Designing a minibinder against UDP-N-acetylglucosamine 2-epimerase

The surface this binder covers on UDP-N-acetylglucosamine 2-epimerase combines a helix, several leucine-rich strands and the loops beside them. Much of it is hydrophobic, with charged side chains and exposed backbone around the edges. The binder has 66 residues and meets it with its second and third helices. Nothing here is measured: every structure and outcome comes from a computational prediction.

Target sequence: MRKICVVTGTRAEYGLLRFMIERIRNSPKLDLQVIAAGMHLSPEFGLTYREIEKDGFRIDRKVEMLLSSDTSVGIAKSMGLAMIGFADVFDELKPDLLLVLGDRYEIFAASSSAMITRIPIAHLHGGEITEGAFDEAIRHSITKMSHIHFVAT

Starting binder: MTAKELIKKFREAKKLMKKDPYKGTKENYLLYVAYLEDPDGMTKKEKKAVLKAHMDVQEEQMKEFQ

Modelled complex:
């Protein structure tokens, strides 16, 4: 069965991903893997990974990445921690495909680690949840790293 | 589901995107999972065509949510 690894970093991302997570879990042909990262693991934002568990989905790994600093240096360092964590998690879970949605920096980190570790990437657009100064640059970068684009050509 | 059936449904999802972007987005996501379930039943050319249809829906999504 193909292992589909879904990464979610925020409650908003999870809200859109939930449709696919449920469909993948119920598939007789696909194996679901769920990674919670980013704001899902923030005590200050209510540990929103608990909503994933409340919906009946198992979280296979949590990637601790948050620093208390919200400066650009702090965010860059948090991305570094995320990339380190994702590299180890991908080696353990050995997904056949990474499924990511949106353009947040934790999604960029997951995609970057997956690209280097030769895991194909499916990148979906978040629509109503994608905003910010870096969103377009990150989105284009992840799209270029996406295995689905390279396979399609 | 065959490649022809998936392409037809993606094209319907593109039309739905223009009418109701939330429903169009959801349908596109679910059709993509259906594609992931049966890649072995498709030729390389068929996979390329299916993925093109999926990407066209995402392109329409970007227009609707700009």
């Amino acid at each position: 069965m193909r292992k589909i690894c879904v990464v979610t970093g925020t409650r908003a991302e999870y809200g859109l991903l939930r449709f696919m997570i449920e469909r993948i879990r119920n598939s007789p042909k696909l194996d679901l893997q769920v990674i919670a990262a980013g704001m899902h693991l923030s005590p200050e934002f209510g540990l929103t990974y608990r909503e994933i568990e409340k919906d009946g989905f198992r979280i296979d790994r949590k990637v601790e990445m948050l620093l208390s600093s919200d400066t650009s240096v702090g965010i860059a360092k948090s991305m570094g921690l995320a990339m380190i964590g994702f590299a180890d998690v991908f080696d353990e879970l050995k997904p056949d495909l990474l499924l990511v949605l949106g353009d947040r920096y934790e999604i960029f980190a997951a995609s970057s680690s997956a690209m280097i570790t030769r895991i194909p990437i499916a990148h979906l657009h978040g629509g109503e949840i994608t905003e910010g100064a870096f969103d377009e640059a990150i989105r284009h970068s992840i799209t270029k790293m996406s295995h689905i684009h390279f396979v399609a050509t | 589901m065959t490649a022809k059936e998936l392409i037809k449904k993606f094209r319907e999802a593109k039309k739905l995107m223009k009418k109701d972007p939330y429903k169009g987005t959801k349908e596109n996501y679910l059709l993509y999972v259906a594609y992931l379930e049966d890649p072995d039943g498709m030729t390389k050319k068929e996979k390329k065509a299916v993925l093109k249809a999926h990407m066209d829906v995402q392109e329409e999504q970007m227009k609707e949510f700009q």

Each step makes one or more substitutions in the binder and is compared with the reference, meaning the best design so far.

1. What does A34I+Q61G do to the starting design? Prediction: it underperforms badly in silico, with no reliable placement on the target. Binder Ala34 only grazes target Arg23, whereas Gln61, on helix 3, hydrogen-bonds to the backbone of target His125. Glycine removes that side chain and may loosen the helix, though the bulkier isoleucine could also contribute.

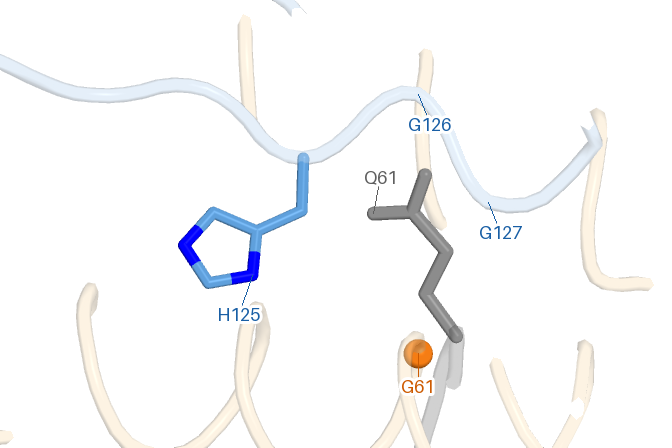
Q61G near target His125, Gly126 and Gly127, with the old side chain gray, the new one orange and target residues blue. The close-ups each come from a single predicted structure, whose polar contacts are dashed; the discussion ignores those that don't recur across predictions.

2. How does Y29R, on helix 2, fare? Prediction: it is computed to be favorable and becomes the reference. Like tyrosine, arginine lies against target Met20 and Leu124 and hydrogen-bonds to the His125 backbone. It trades target Leu101 for Phe19 and adds a salt bridge to Glu128. A long stem with a charged tip plausibly suits this boundary between hydrophobic and polar surface.

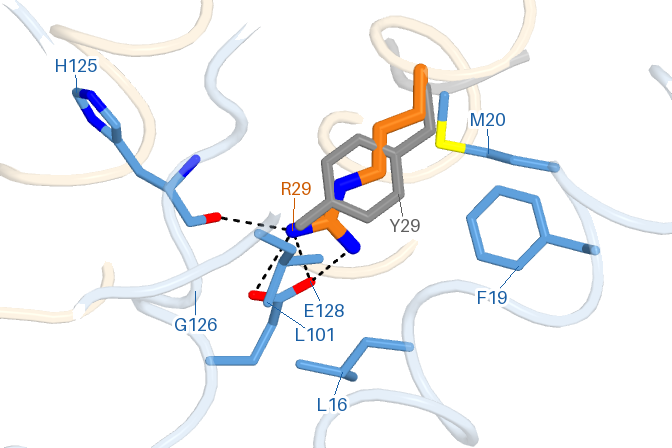
Y29R among target Phe19, Met20, His125 and Glu128.

3. What comes of K26L+R29Q? Prediction: little changes, and the reference stays. Binder Leu26 rests on target Phe19 as lysine does. Gln29 keeps target Met20 and Leu124 but loses the His125 and Glu128 bonds, while binder Glu37 gains a salt bridge to target Arg23. Gains may be offsetting losses.

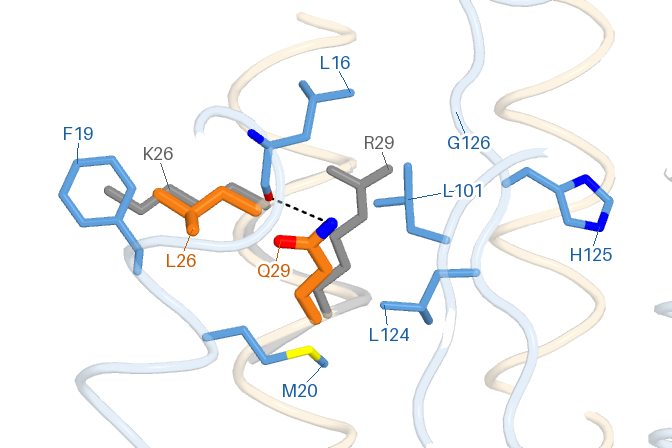
R29Q and K26L near target Phe19, Met20 and Leu124.

4. What is the effect of L30Y? Prediction: the variant underperforms in silico. The binder's Leu30 touches target Phe19 and Arg23. Tyrosine adds a backbone hydrogen bond with Arg23 but leaves Phe19, suggesting that covering this aromatic ring is worth more than the new bond.

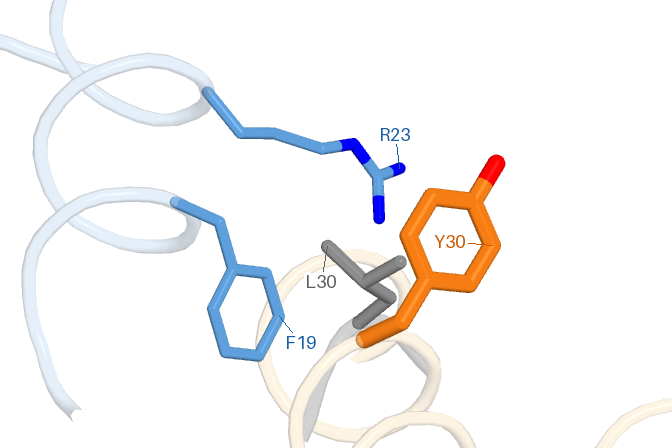
L30Y beside target Phe19 and Arg23.

5. How does the design respond to V33E? Prediction: the substitution is computed to be strongly unfavorable, and no dependable complex emerges. Binder Val33 nestles against Met20, Arg23 and Ile24 on the target helix. Burying a carboxylate there probably costs more than the nearby arginine can repay.

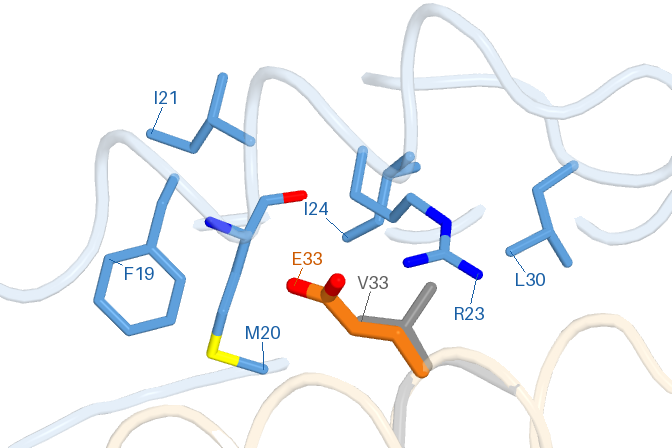
V33E, overlaid on the earlier pose, with target Met20, Arg23 and Ile24.

6. What about Y32S+L51M+F65L? Prediction: the trio underperforms by a wide margin in silico, leaving the binding mode uncertain. In the reference, binder Tyr32 meets target Ala122, Leu51 meets target Phe150, and Phe65 covers target Gly127 and Glu128. Losing two aromatic rings may strip away too much packing, but the three effects cannot be separated.

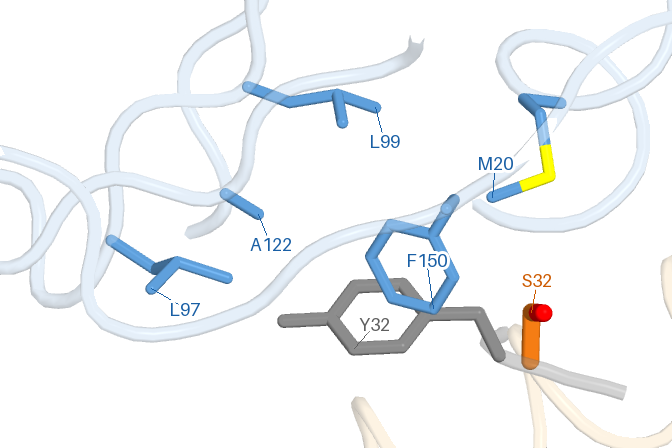
Y32S facing target Leu99, Ala122 and Phe150.

7. Where does Y22H+G24A+K26L lead? Prediction: it outperforms the reference in silico, and all three substitutions carry forward. Binder His22 only brushes target Glu128, which tyrosine rests against, and position 24 makes no lasting contact either way. Leu26 gives target Phe19 a more hydrophobic partner than lysine, while alanine may steady helix 2. None can be credited individually.

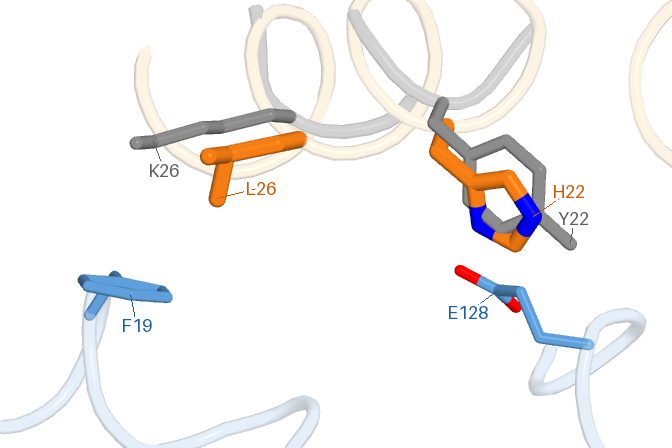
K26L and Y22H with target Phe19 and Glu128.

8. What happens with Y32L? Prediction: the result is about level, so tyrosine stays. Binder Tyr32 lies against target Leu99, Ala122 and Phe150, whereas leucine only skims the strands. A new salt bridge between binder Asp38 and target Lys29 may compensate for the looser fit.

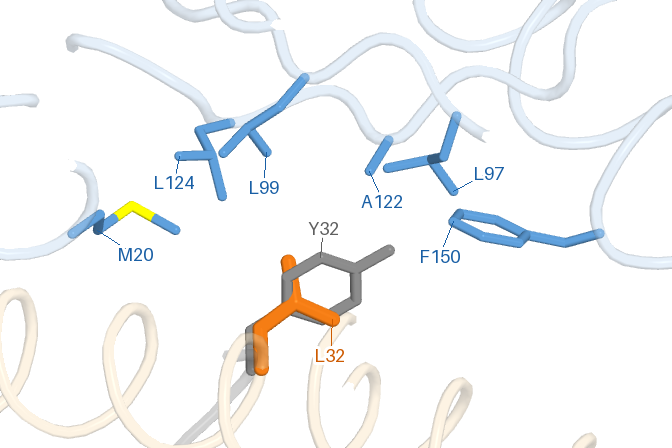
Y32L opposite target Leu99, Ala122, Leu124 and Phe150.

9. How does D38N+P39Q compare? Prediction: the pair is computed to be favorable and joins the reference. Binder Pro39 hardly reaches target Lys29, but Gln39 lies along target Arg2 and hydrogen-bonds to it, while binder Leu36 loses its backbone bond to that arginine. Asn38 grazes target Lys29, where aspartate has no steady contact. The new bond or relief from proline's backbone constraints could explain the gain.

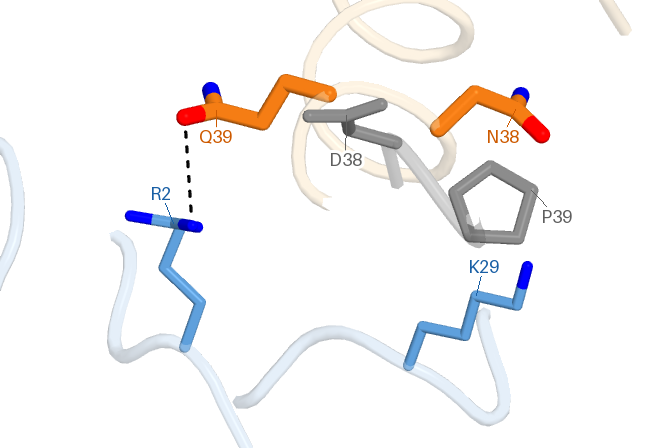
P39Q and D38N near target Arg2 and Lys29, with the old binder overlaid on the new pose.

10. What does R29Y do in this background? Prediction: restoring the original tyrosine is computed to be highly unfavorable. Binder Arg29 links target Met20, the His125 backbone and Glu128, while the tyrosine variant cannot be placed with confidence. This single substitution supports step 2, suggesting that a flexible polar side chain suits the site better than a ring.

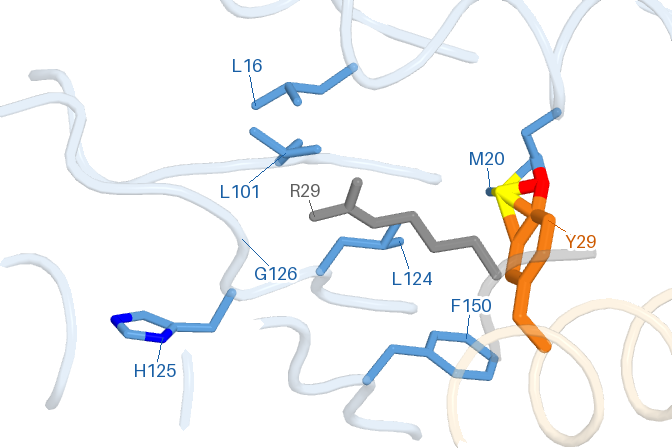
R29Y among target Met20, Leu124 and His125.

11. What follows from V33Y+M55N? Prediction: the design underperforms severely in silico and has no settled pose. Tyrosine may be too large for valine's niche among target Met20, Arg23 and Ile24. On helix 3, asparagine also replaces the longer methionine that touches target His147, so either substitution could be responsible.

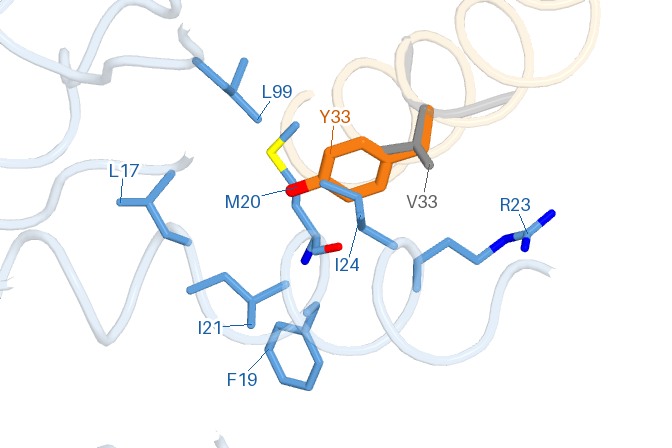
V33Y, overlaid on the earlier pose, beside target Met20, Arg23 and Ile24.

12. How does H22K+R29Y turn out? Prediction: it is computed to be very unfavorable. Binder Lys22 gives up histidine's faint touch on target Glu128. Tyr29 contacts target Met20 and Phe150 and hydrogen-bonds to the Met20 backbone, abandoning His125 and Glu128. Given step 10, tyrosine is the likelier cause.

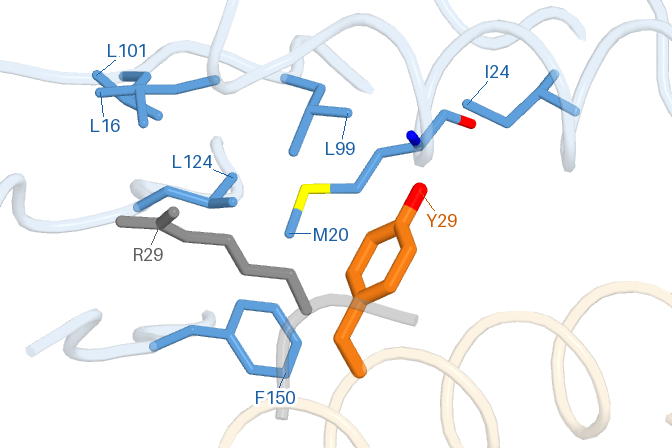
R29Y with target Met20, Leu124 and Phe150.

13. What does R29M+Q39H bring? Prediction: it underperforms heavily in silico. Binder His39 preserves glutamine's hydrogen bond and packing with target Arg2. Met29 settles among target Met20, Leu101 and Leu124 but loses arginine's polar bonds, hinting that extra hydrophobic contact is a poor replacement here.

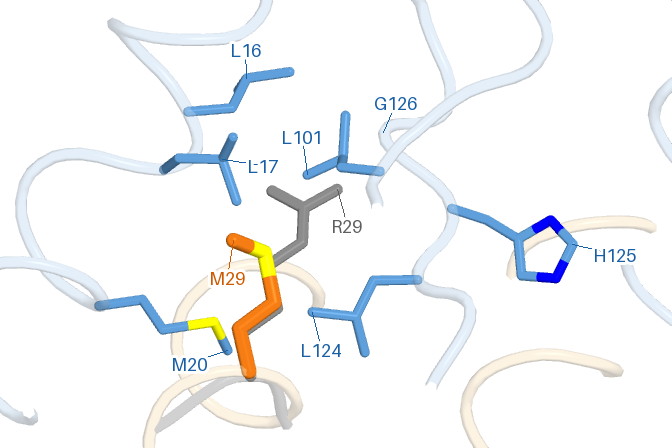
R29M against target Met20, Leu101 and Leu124.

14. What is the result of L30N+Q58L? Prediction: the pair is computed to be sharply unfavorable, with no trustworthy pose. Asparagine puts a polar group where binder Leu30 covers target Phe19 and Met20. Leucine cannot reproduce the hydrogen bonds from binder Gln58 to the backbone of target His123 and His125. Both mismatches may matter.

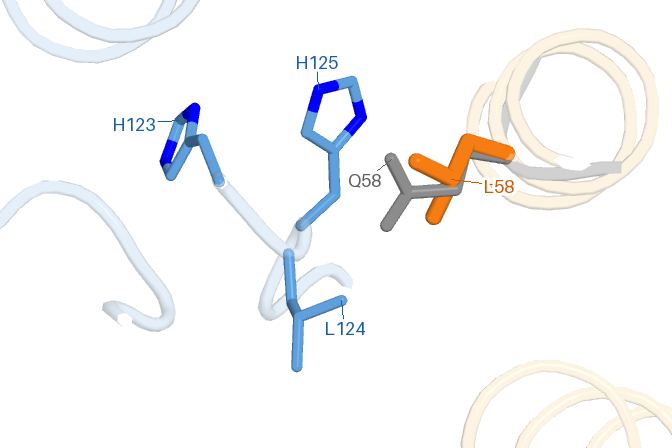
Q58L, overlaid on the earlier pose, along target His123, Leu124 and His125.

15. And R29F+E59K? Prediction: this variant greatly underperforms in silico. Binder position 59 has no steady contact before or after. Phe29 keeps target Met20 but exchanges His125 and Glu128 for Leu99 and Phe150. The binder shifts and its Tyr32 loses target Leu99 and Ala122, perhaps because the two rings compete for one patch.

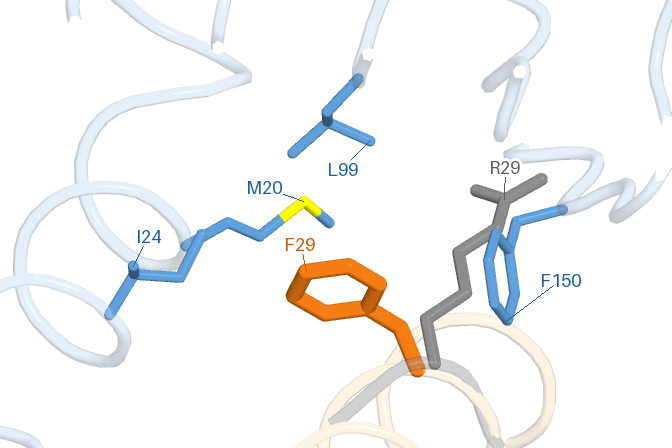
R29F near target Met20, Leu99 and Phe150, with the old binder overlaid on the new pose.

16. How does L26K+R29Y+Q39K perform? Prediction: the combination is computed to be strongly unfavorable. Binder Lys26 still touches target Phe19, and Tyr29 retains the bond to target His125 but lacks the Glu128 salt bridge. Lys39 replaces a hydrogen bond to target Arg2 with a nearby positive charge. That repulsion may compound the cost of tyrosine.

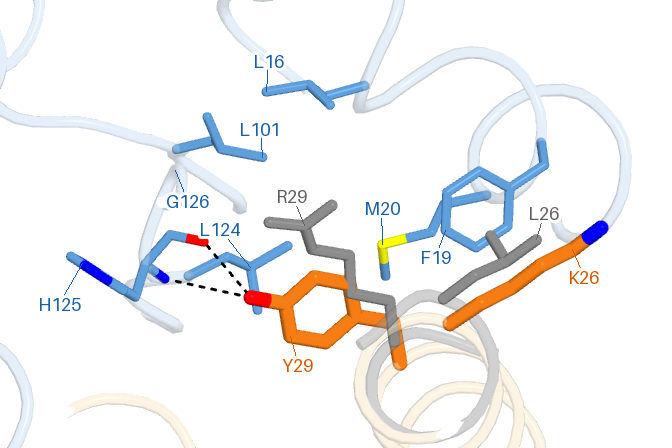
R29Y and L26K with target Phe19, Met20 and His125.

17. What happens under E37F+L51F? Prediction: the design underperforms drastically in silico, and its placement is unresolved. Binder Glu37 hydrogen-bonds to target Ser27 and leans on the target's Leu30, while binder Leu51 meets target Phe150. Phenylalanine cannot make that bond, and its bulk could crowd either site.

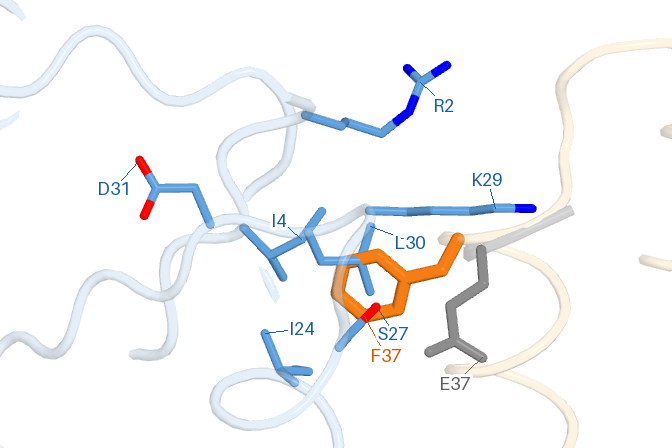
E37F, overlaid on the earlier pose, near target Ser27, Lys29 and Leu30.

18. What effect does L36A+K44L have? Prediction: it is computed to be deeply unfavorable, yielding no convincing complex. Binder Leu36 fits against a hydrophobic cluster of target Ile4, Leu30 and Leu97, whereas Lys44 scarcely reaches target Thr153. A gap left by alanine is the more plausible cause, though it is not tested alone.

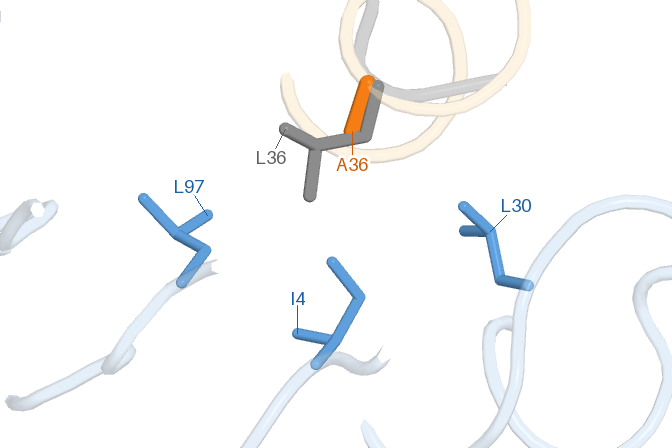
L36A, overlaid on the earlier pose, facing target Ile4, Leu30 and Leu97.

19. How does M62L, on helix 3, fare? Prediction: it is essentially neutral in silico, and methionine stays. Both side chains rest on target His125 and Arg139, suggesting that either medium-sized hydrophobic residue can serve.

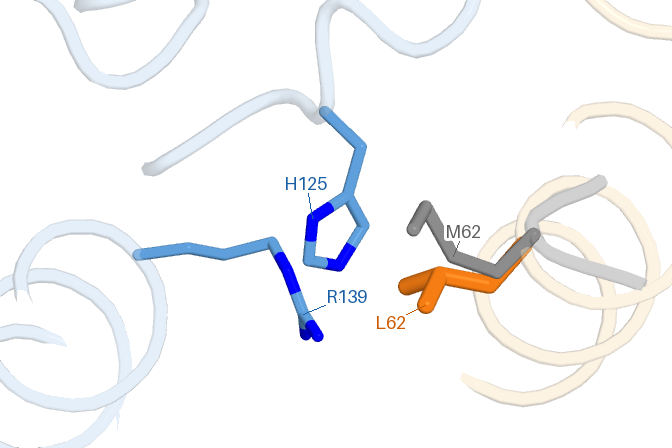
M62L beside target His125 and Arg139.

The best design is the reference from step 9, carrying Y22H+G24A+K26L+Y29R+D38N+P39Q. It far outperforms the start in silico, and its interface is predicted with confidence.

Final binder: MTAKELIKKFREAKKLMKKDPHKATLENRLLYVAYLENQDGMTKKEKKAVLKAHMDVQEEQMKEFQ

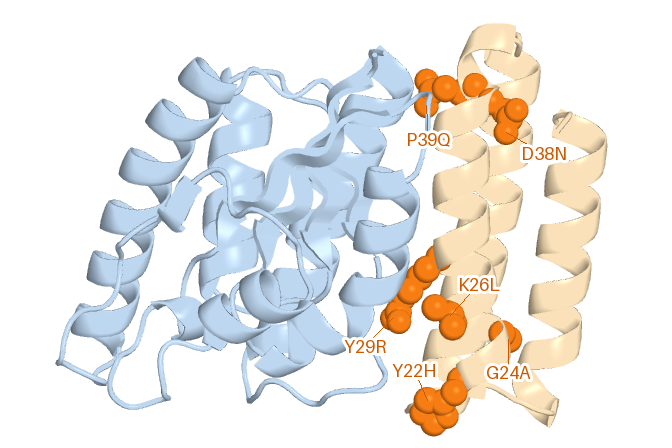
The final complex, with the target pale blue, the binder pale orange and side chains that differ from the start as orange spheres.

The predictions favor a binder whose helix 2 presents a hydrophobic stripe: leucines at 26 and 30 over target Phe19, a compact valine at 33 against the target helix, and leucine at 36 in the cluster around target Ile4. At position 29 they favor arginine, which reaches from target Met20 to the His125 backbone and Glu128. Glutamine holds level there alongside K26L, but every variant with tyrosine, phenylalanine or methionine does worse.

Around that stripe, the favored design offers hydrogen-bonding side chains: binder Glu37 for target Ser27, Gln39 for target Arg2, and Gln58 and Gln61 for the target backbone around His125. Binder Leu51, Met55 and Phe65 add packing from helix 3. Support for these positions, as for 26 and 36, comes from combined substitutions, while 32 and 62 each tolerate leucine on their own. The predictions argue most directly against tyrosine at 29 or 30 and glutamate at 33, and more tentatively against enlarging 33, shrinking 36, removing the glutamines at 58 and 61, or placing a positive charge beside target Arg2.